# Designing an antibody Fv against a CesT family chaperone

The surface this antibody covers belongs to a Tir chaperone (CesT) family protein. It combines helices bearing alanines, leucines and a lysine with a neighbouring strand and loops that carry arginine, glutamate and tryptophan.

Target: MSLLQESVDALTAAAGWKKASPGADGVFRFRLEGDLDMEFFSPDGRTGILRADLGPLPAAEQDADDLLRKCASRMVAASRSRRTVLSVDEGRFSLHLVVPLAESVASMPGYAKDFLNDLAWWKRQVQGGGASAFSFFSGMQAWNMGR

Starting Fv: VH: EVQLVESGGGLVQPGGSLRLSCAASGFALAFGKMNWVRQAPGKGLEWVGEIGSISEGSTTHYAESVKGRFTISRDDSKNSLYLQMNSLKTEDTAVYYCARRVRVEISGDRFTYYIDPWGQGTTVTVSS VL: DIVMTQTPLSLSVTPGQPASISCKSSQSLVDSGGNTYLNWVLQKPGQSPQRLIYEASNRFSGVPDRFSGSGSGTDFTLKISRVEAEDVGVYYCMQLLTGVTFGQGTKLEIK

A model of the two together, with the target as the first chain:
Amino acid sequence: MSLLQESVDALTAAAGWKKASPGADGVFRFRLEGDLDMEFFSPDGRTGILRADLGPLPAAEQDADDLLRKCASRMVAASRSRRTVLSVDEGRFSLHLVVPLAESVASMPGYAKDFLNDLAWWKRQVQGGGASAFSFFSGMQAWNMGR
Amino acid sequence: EVQLVESGGGLVQPGGSLRLSCAASGFALAFGKMNWVRQAPGKGLEWVGEIGSISEGSTTHYAESVKGRFTISRDDSKNSLYLQMNSLKTEDTAVYYCARRVRVEISGDRFTYYIDPWGQGTTVTVSS
Amino acid sequence: DIVMTQTPLSLSVTPGQPASISCKSSQSLVDSGGNTYLNWVLQKPGQSPQRLIYEASNRFSGVPDRFSGSGSGTDFTLKISRVEAEDVGVYYCMQLLTGVTFGQGTKLEIK
């Protein structure tokens, strides 16, 4: 049994979920409450990556720039205390966390908890708390105005 | 085995307060949406409120009949769910259950949407 | 708010005979992906609710195969092919699409 599978088994047991199998590409995918999709995979069998897509940048260029500045500022402020990384790839926000699998099987529920806490928080920052598109834009404007 | 155990029920006068606890074992509460459900004597089941999983930002929602009077919280370090009930009314007399809602889709599996487990319940009586 | 209506509210059955319980919702419980947000639970006398059926038709582990669920959209049915003494209690349907809403309950008794 791979370290990746053992880590997933520890997570699903702690969450009270059914045991999971990977997709054909070796990626474990979870669709969770709050409209969150979380992926877990290992590119090398020793390193696990928790990853989630947080959606596209705002269509309006100024809104996108303002949001990126706020997110970058917040990511720098949090970098000393958190292991999650927010990035933008192909116009979409992405969050990831690196899990050293060999030392982390028993700790996997803790890694997932930390990842999901950060994911929920970042979703509120970039998507307006998971509400409608109007709520997302309203939250971004309030954030840009110093709320 | 996954289990939920409620406690803290009792007799209280109208206008009083009471705090219910729900202890979980065999799973971590933070990964699921947790619910309070009540049942008045001789009546059916009534949803009281919920607290979301950590993936949902731990947000709370309440039935209109209890909004502003009841507060749901979760303590992840104790793996426990709480219901703080204030300004109690005689119509709040019921057995109170905690219950986990599961909604997850895992690679190769269908979505599952169900409530399990249920606690054994704790009785609250509001009477002068 | 989604209203759940059960019929009958009370049912008296001779042991070994079938029973059927209807549940109707005020709006469809099926989403665009084909997921059905309908569960059935049983509350035996003096006990907490216990799981029976999820997603309208899937039995939970440990539930006898004499229990079956069917239906789609707004109309759902729970059937017990041969009622046994241990099946007495109150059966609730519930929707999980928006919040949680219960039907009124159907009390099953043995004649």

All structures and binding changes here come from computer prediction rather than laboratory measurement. H: and L: mark the binder's heavy and light chains, and numbered residues without a prefix are the target's. Numbering runs sequentially along each chain, not by an antibody scheme. Each round modifies the parent sequence, the best design so far, and is compared with it.

## Round 1

Q: Would H:S55V + H:R100H disrupt binding to the target?

A: No, predicted binding looks undisturbed. In CDR-H2, H:Ser55 touches Leu32 and Leu36 and hydrogen-bonds to the Glu33 backbone, while valine rests against Leu116 instead. In CDR-H3, histidine loses H:Arg100's hydrogen bond to the Ala15 backbone. New nonpolar contact may offset these losses. The parent sequence stays.

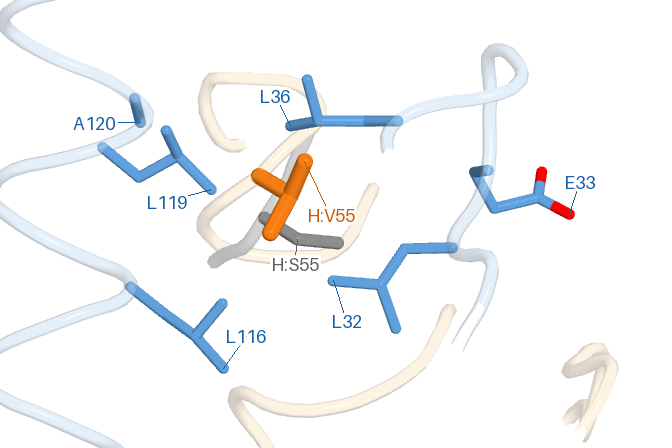
H:S55V near Leu32, Glu33 and Leu116, with the old side chain gray, the new one orange and target residues blue. In every panel, a dashed line is a polar contact in that particular model; the text follows the consensus of the predictions, so the two can differ.

## Round 2

Q: Does H:F31E + H:S55F reduce binding?

A: Yes, predicted binding falls sharply, and neither substitution is kept. H:Phe31 in CDR-H1 nestles among Leu11, Ala15, Trp17, Ala112, Lys113 and Leu116. A charge probably suits this largely nonpolar pocket poorly, but H:Phe55 may contribute, and the variant cannot be placed reliably.

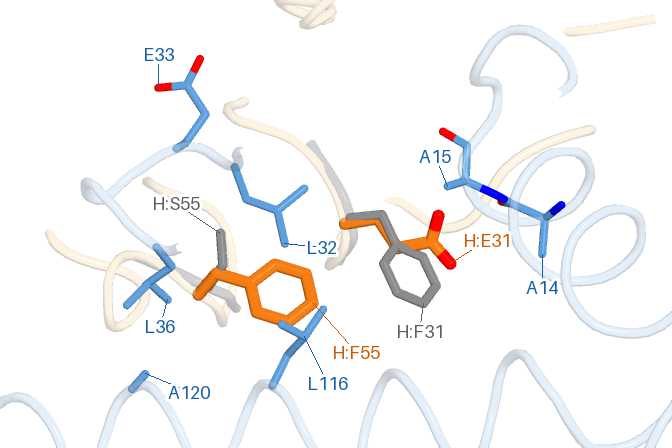
H:F31E + H:S55F laid onto the parent's pose, near Ala15, Leu32 and Leu116.

## Round 3

Q: If I dropped H:F31T from the panel, would I miss a better binder?

A: No, drop it; predicted binding declines steeply, with no dependable pose. This isolates H:Phe31: small, polar threonine presumably cannot fill the space its ring occupies.

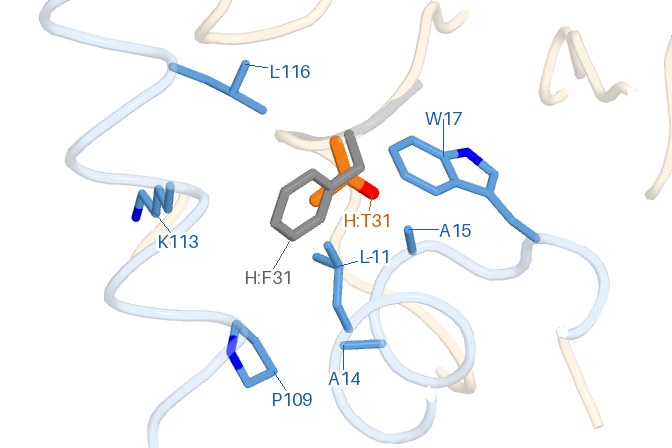
H:F31T laid onto the parent's pose, among Leu11, Trp17 and Leu116.

## Round 4

Q: Is H:R103Y + L:Y37F a gain-of-affinity pair?

A: No, modelled affinity is about the same. In CDR-H3, tyrosine keeps H:Arg103's contact with Glu33 and adds Leu32. Neither L:Tyr37 nor its replacement, in CDR-L1, consistently reaches the target. The parent sequence stands.

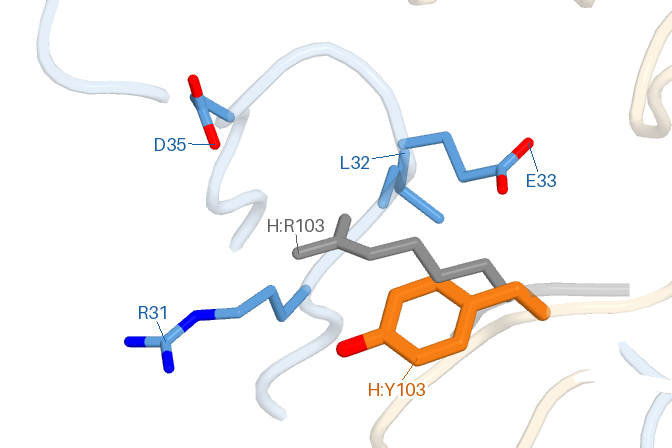
H:R103Y beside Leu32 and Glu33.

## Round 5

Q: Please excuse the basic question, but what does H:S55A do to affinity?

A: It leaves predicted affinity roughly where it was and is not adopted. Like valine, alanine trades serine's contacts for Leu116, suggesting that the hydrogen bond to the Glu33 backbone is dispensable.

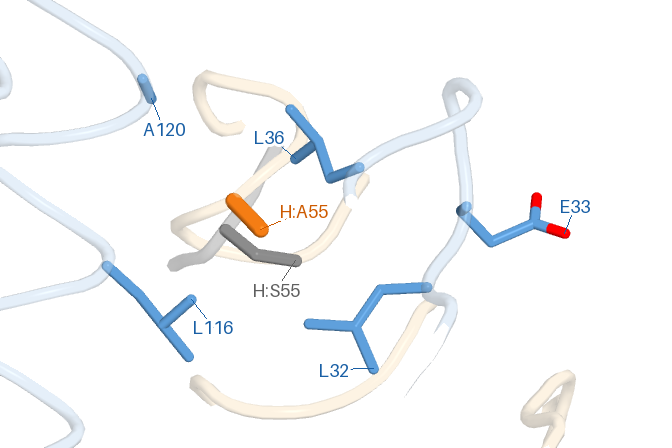
H:S55A near Leu32, Glu33 and Leu116.

## Round 6

Q: Would H:K33R + H:R103Y disrupt binding?

A: No, it enhances predicted binding, and both substitutions join the parent sequence. H:Arg33 in CDR-H1 keeps lysine's salt bridge to Glu33, while H:Tyr103 again adds Leu32. Arginine's broad charged group may pair better with the carboxylate. Round 4 hints that tyrosine alone is insufficient, but neither substitution is tested by itself.

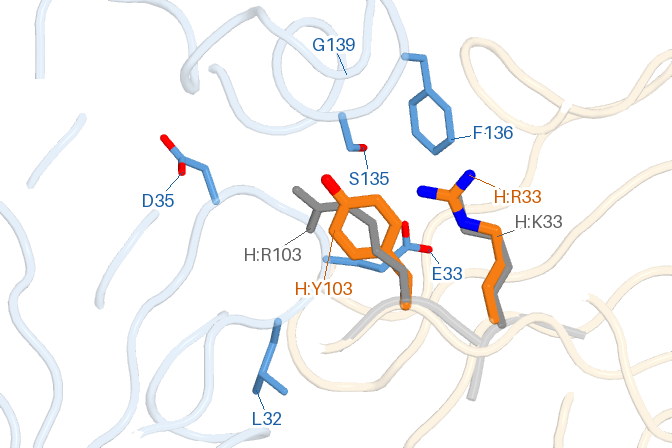
H:K33R + H:R103Y near Leu32, Glu33 and Asp35.

## Round 7

Q: Does H:G32H + H:S55H reduce binding?

A: No, computed binding increases, and both carry forward. Where H:Gly32 in CDR-H1 makes no lasting contact, histidine hydrogen-bonds to the Ala15 backbone. H:His55 retains serine's bond to the Glu33 backbone and extends its packing from Leu32 to Leu36 and Leu116. Histidine offers both a flat ring and polar nitrogens, and either site could supply the gain.

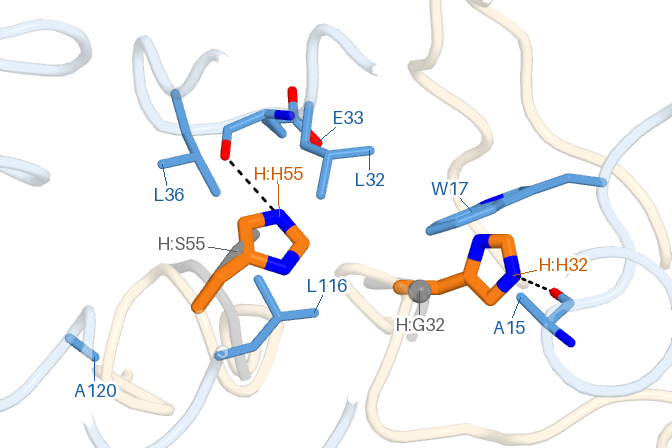
H:G32H + H:S55H with Ala15, Leu32, Leu36 and Leu116.

## Round 8

Q: Would dropping H:R101K mean missing a better binder?

A: No, let it go; predicted binding is far weaker. H:Arg101 in CDR-H3 lies against Glu33 and forms a salt bridge with it, whereas lysine holds no stable contact. The charge is unchanged, so arginine's reach or shape probably matters.

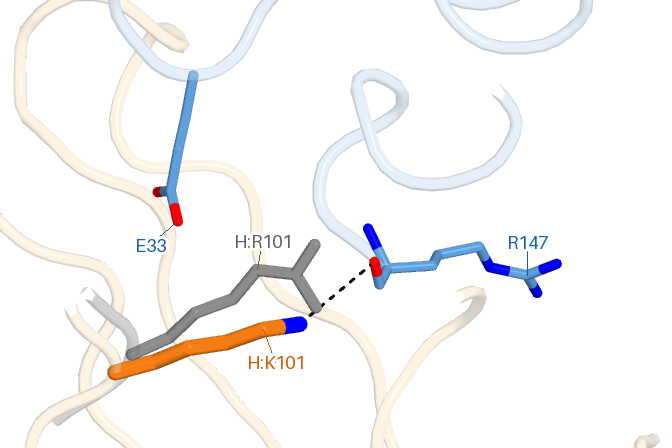
H:R101K with Glu33 and Arg147.

## Round 9

Q: Is H:A28D a gain-of-affinity substitution?

A: Yes, predicted affinity improves, and it enters the parent sequence. This CDR-H1 position keeps its backbone hydrogen bond with Ala14, and aspartate adds a salt bridge to Lys113. That pairing apparently outweighs a lost bridge between H:Asp109 and Lys18.

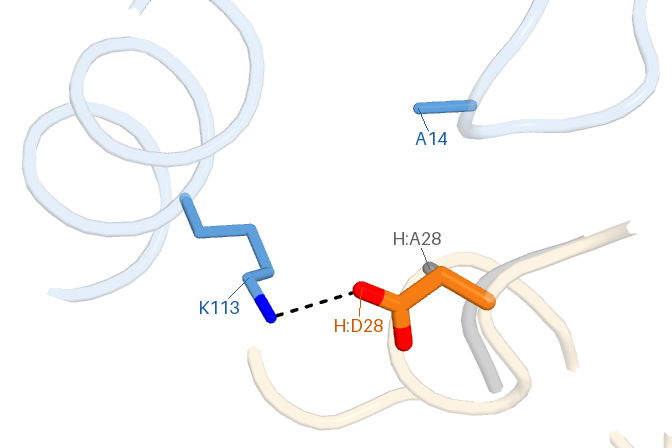
H:A28D beside Ala14 and Lys113.

## Round 10

Q: A simple question: what does H:H55D + H:S107F do to affinity?

A: It greatly reduces modelled affinity, so both are discarded. H:Asp55 loses Leu36 and puts a charge against Leu32 and Leu116. In CDR-H3, phenylalanine forfeits H:Ser107's hydrogen bonds to the Ser21 and Arg29 backbones and its contact with Pro22. The binder also shifts, and either substitution could be responsible.

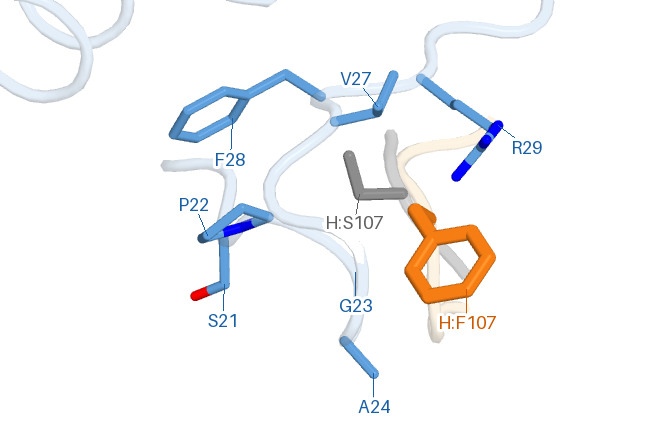
H:S107F near Ser21, Pro22 and Arg29.

## Round 11

Q: Would H:F27D + H:R33K disrupt binding?

A: Yes, predicted binding weakens, and the parent sequence stays. H:Phe27 in CDR-H1 only grazes Ala14, Ala15 and Gly16, and aspartate loses the Ala15 contact. H:Lys33 keeps the Glu33 salt bridge but lacks arginine's close packing there. The two effects cannot be separated.

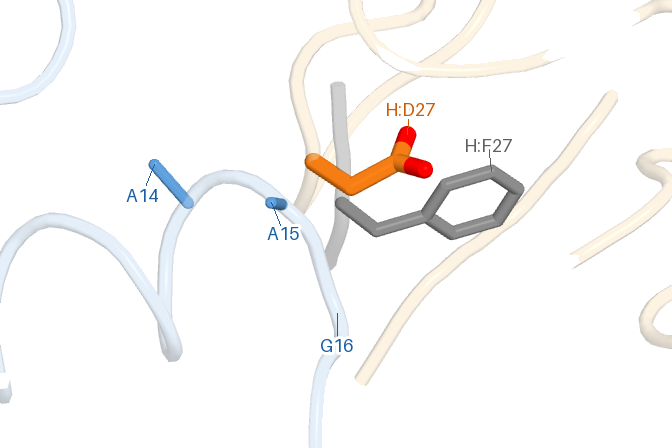
H:F27D near Ala14, Ala15 and Gly16.

## Round 12

Q: Does H:R101G reduce binding?

A: Yes, computed binding declines, so arginine remains. Glycine removes this position's salt bridge to Glu33, and H:Arg33 loses its bridge too. The contacts do not clearly explain why glycine costs less than lysine.

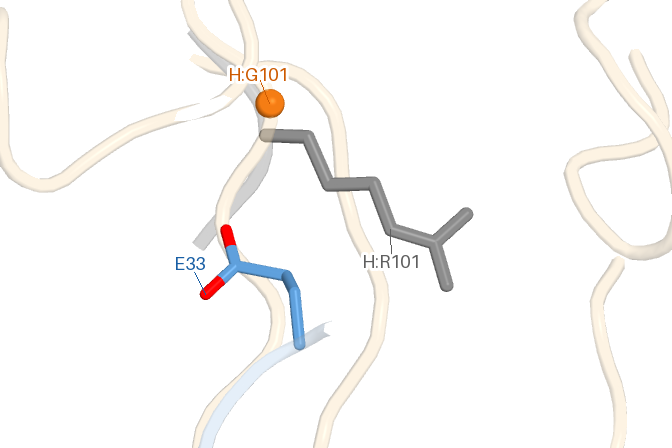
H:R101G beside Glu33.

## Round 13

Q: Suppose I leave out H:D28L + H:R100Y. Do I miss a better binder?

A: No, leave it out; predicted binding declines. H:Leu28 keeps the backbone bond and leans on Ala14, but cannot form aspartate's salt bridge to Lys113. H:Tyr100 loses arginine's faint contacts with Ala15 and Gly16, and the binder moves. The missing bridge is a plausible cause, though not isolated.

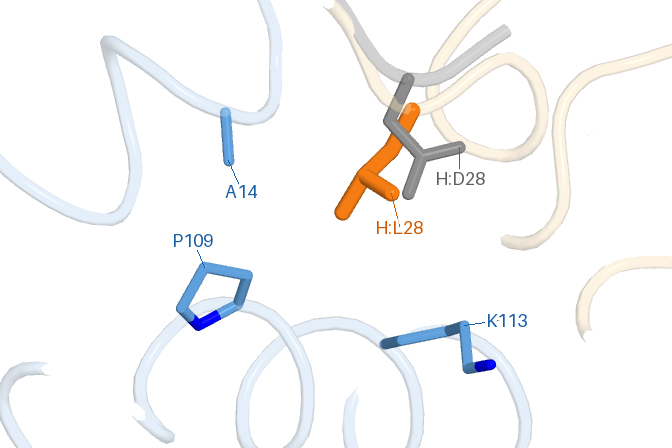
H:D28L near Ala14, Pro109 and Lys113.

## Round 14

Q: Is H:H32V + H:Y103R a gain-of-affinity pair?

A: No, expected affinity is essentially unchanged, and neither is adopted. H:Val32 gives up histidine's Ala15 hydrogen bond and Trp17 contact. H:Arg103 swaps packing against Leu32 and Glu33 for a hydrogen bond to the Arg31 backbone. The binder resettles, and new contacts may compensate.

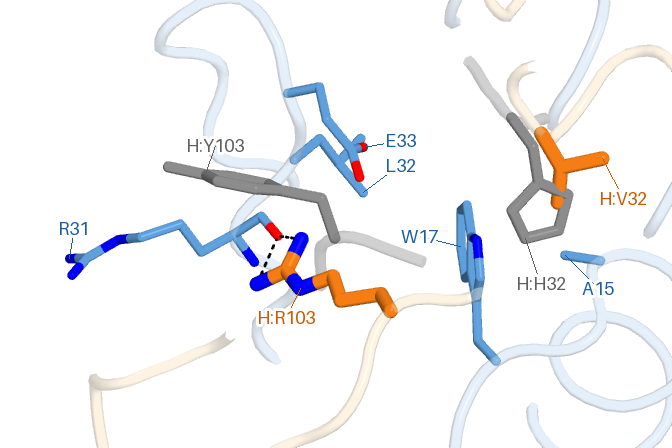
H:H32V + H:Y103R with Ala15, Trp17, Arg31 and Glu33.

## Round 15

Q: Forgive the elementary question, but what does H:F27I do to affinity?

A: It lowers predicted affinity, so phenylalanine stays. Both side chains merely brush Ala14, Ala15 and Gly16, leaving the loss unexplained by target contacts. The ring might instead support the shape of CDR-H1.

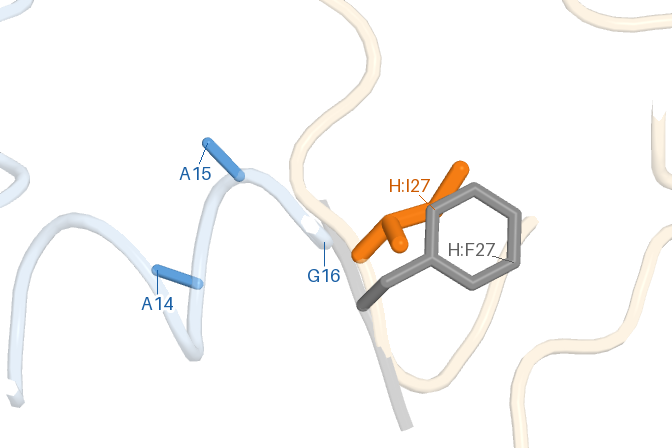
H:F27I near Ala14, Ala15 and Gly16.

## Round 16

Q: Would H:D28P + H:R100Q disrupt binding?

A: Yes, modelled binding is severely disrupted, and neither is kept. H:Pro28 still touches Lys113, but with no charge or backbone NH it loses both the salt bridge and the Ala14 hydrogen bond. H:Gln100, like arginine, only skims the target. In the shifted pose, H:Phe31 loses Leu11, Ala15 and Trp17. Proline seems the likelier cause, though it is not tested alone.

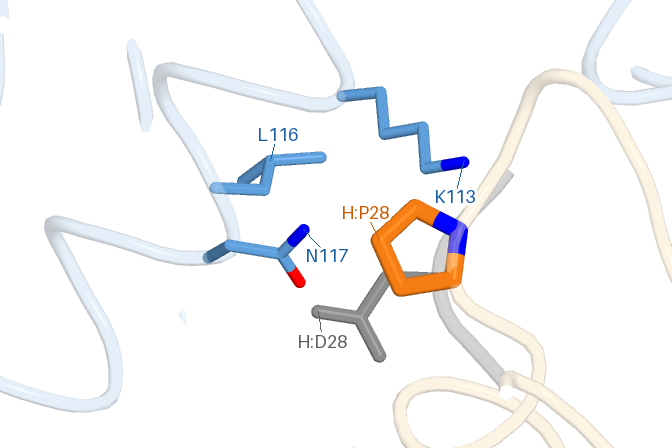
H:D28P near Lys113, Leu116 and Asn117, with the old binder laid onto the new pose.

## Round 17

Q: Does H:E105P reduce binding?

A: No, it increases predicted binding and is kept. H:Glu105 in CDR-H3 holds Arg31 through a backbone hydrogen bond and a salt bridge, and proline replaces both with packing. As the binder shifts, H:Tyr103 also reaches Arg31 and H:His55 hydrogen-bonds to Glu33, while H:Arg33 loses its bridge to Glu33 and H:Arg101 its packing there. Proline may stiffen the loop in a favorable shape, but the contacts alone do not explain the gain.

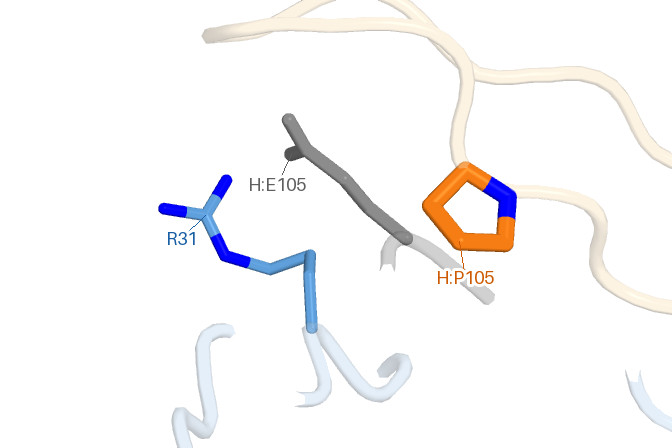
H:E105P beside Arg31.

## The resulting design

The best design carries H:A28D + H:G32H + H:K33R + H:S55H + H:R103Y + H:E105P and is predicted to bind far better than the starting Fv, with a confidently modelled interface.

Final Fv: VH: EVQLVESGGGLVQPGGSLRLSCAASGFDLAFHRMNWVRQAPGKGLEWVGEIGSIHEGSTTHYAESVKGRFTISRDDSKNSLYLQMNSLKTEDTAVYYCARRVYVPISGDRFTYYIDPWGQGTTVTVSS VL: DIVMTQTPLSLSVTPGQPASISCKSSQSLVDSGGNTYLNWVLQKPGQSPQRLIYEASNRFSGVPDRFSGSGSGTDFTLKISRVEAEDVGVYYCMQLLTGVTFGQGTKLEIK

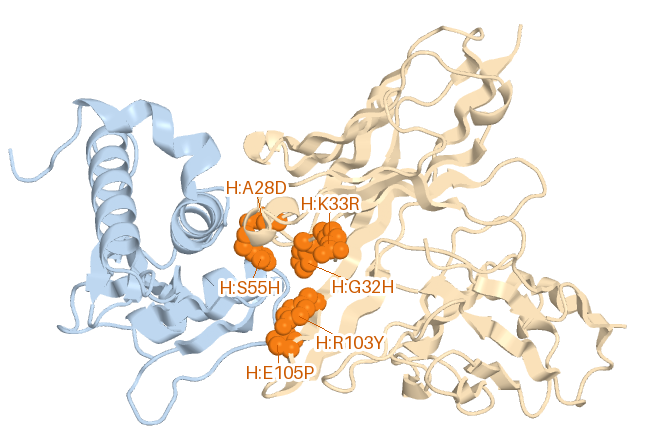
The whole final complex, with the target pale blue, the binder pale orange and side chains that differ from the start as orange spheres.

## What this target wants from a binder

The predictions favor a heavy-chain interface anchored by a large aromatic, H:Phe31, in the pocket around Trp17 and Leu116. Nearby they favor H:Asp28, which offers an acid to Lys113 and a backbone hydrogen bond to Ala14. Nonpolar H:Ile54 lies along the Lys113 helix, and H:His55 suits the boundary between the leucines and Glu33. Against Arg31, H:Pro105 is preferred to a salt-bridging glutamate. H:His32 and H:Tyr103 add contacts but can be replaced together with little predicted change.

The predictions also favor retaining H:Phe27, H:Arg101 and, less certainly, H:Arg33, although none is a main contact in the final pose. They argue against small polar or charged replacements for H:Phe31 and against treating lysine as equivalent to H:Arg101. On evidence from paired substitutions only, they also discourage leucine or proline for H:Asp28, an acid for H:His55 and a bulky ring for H:Ser107.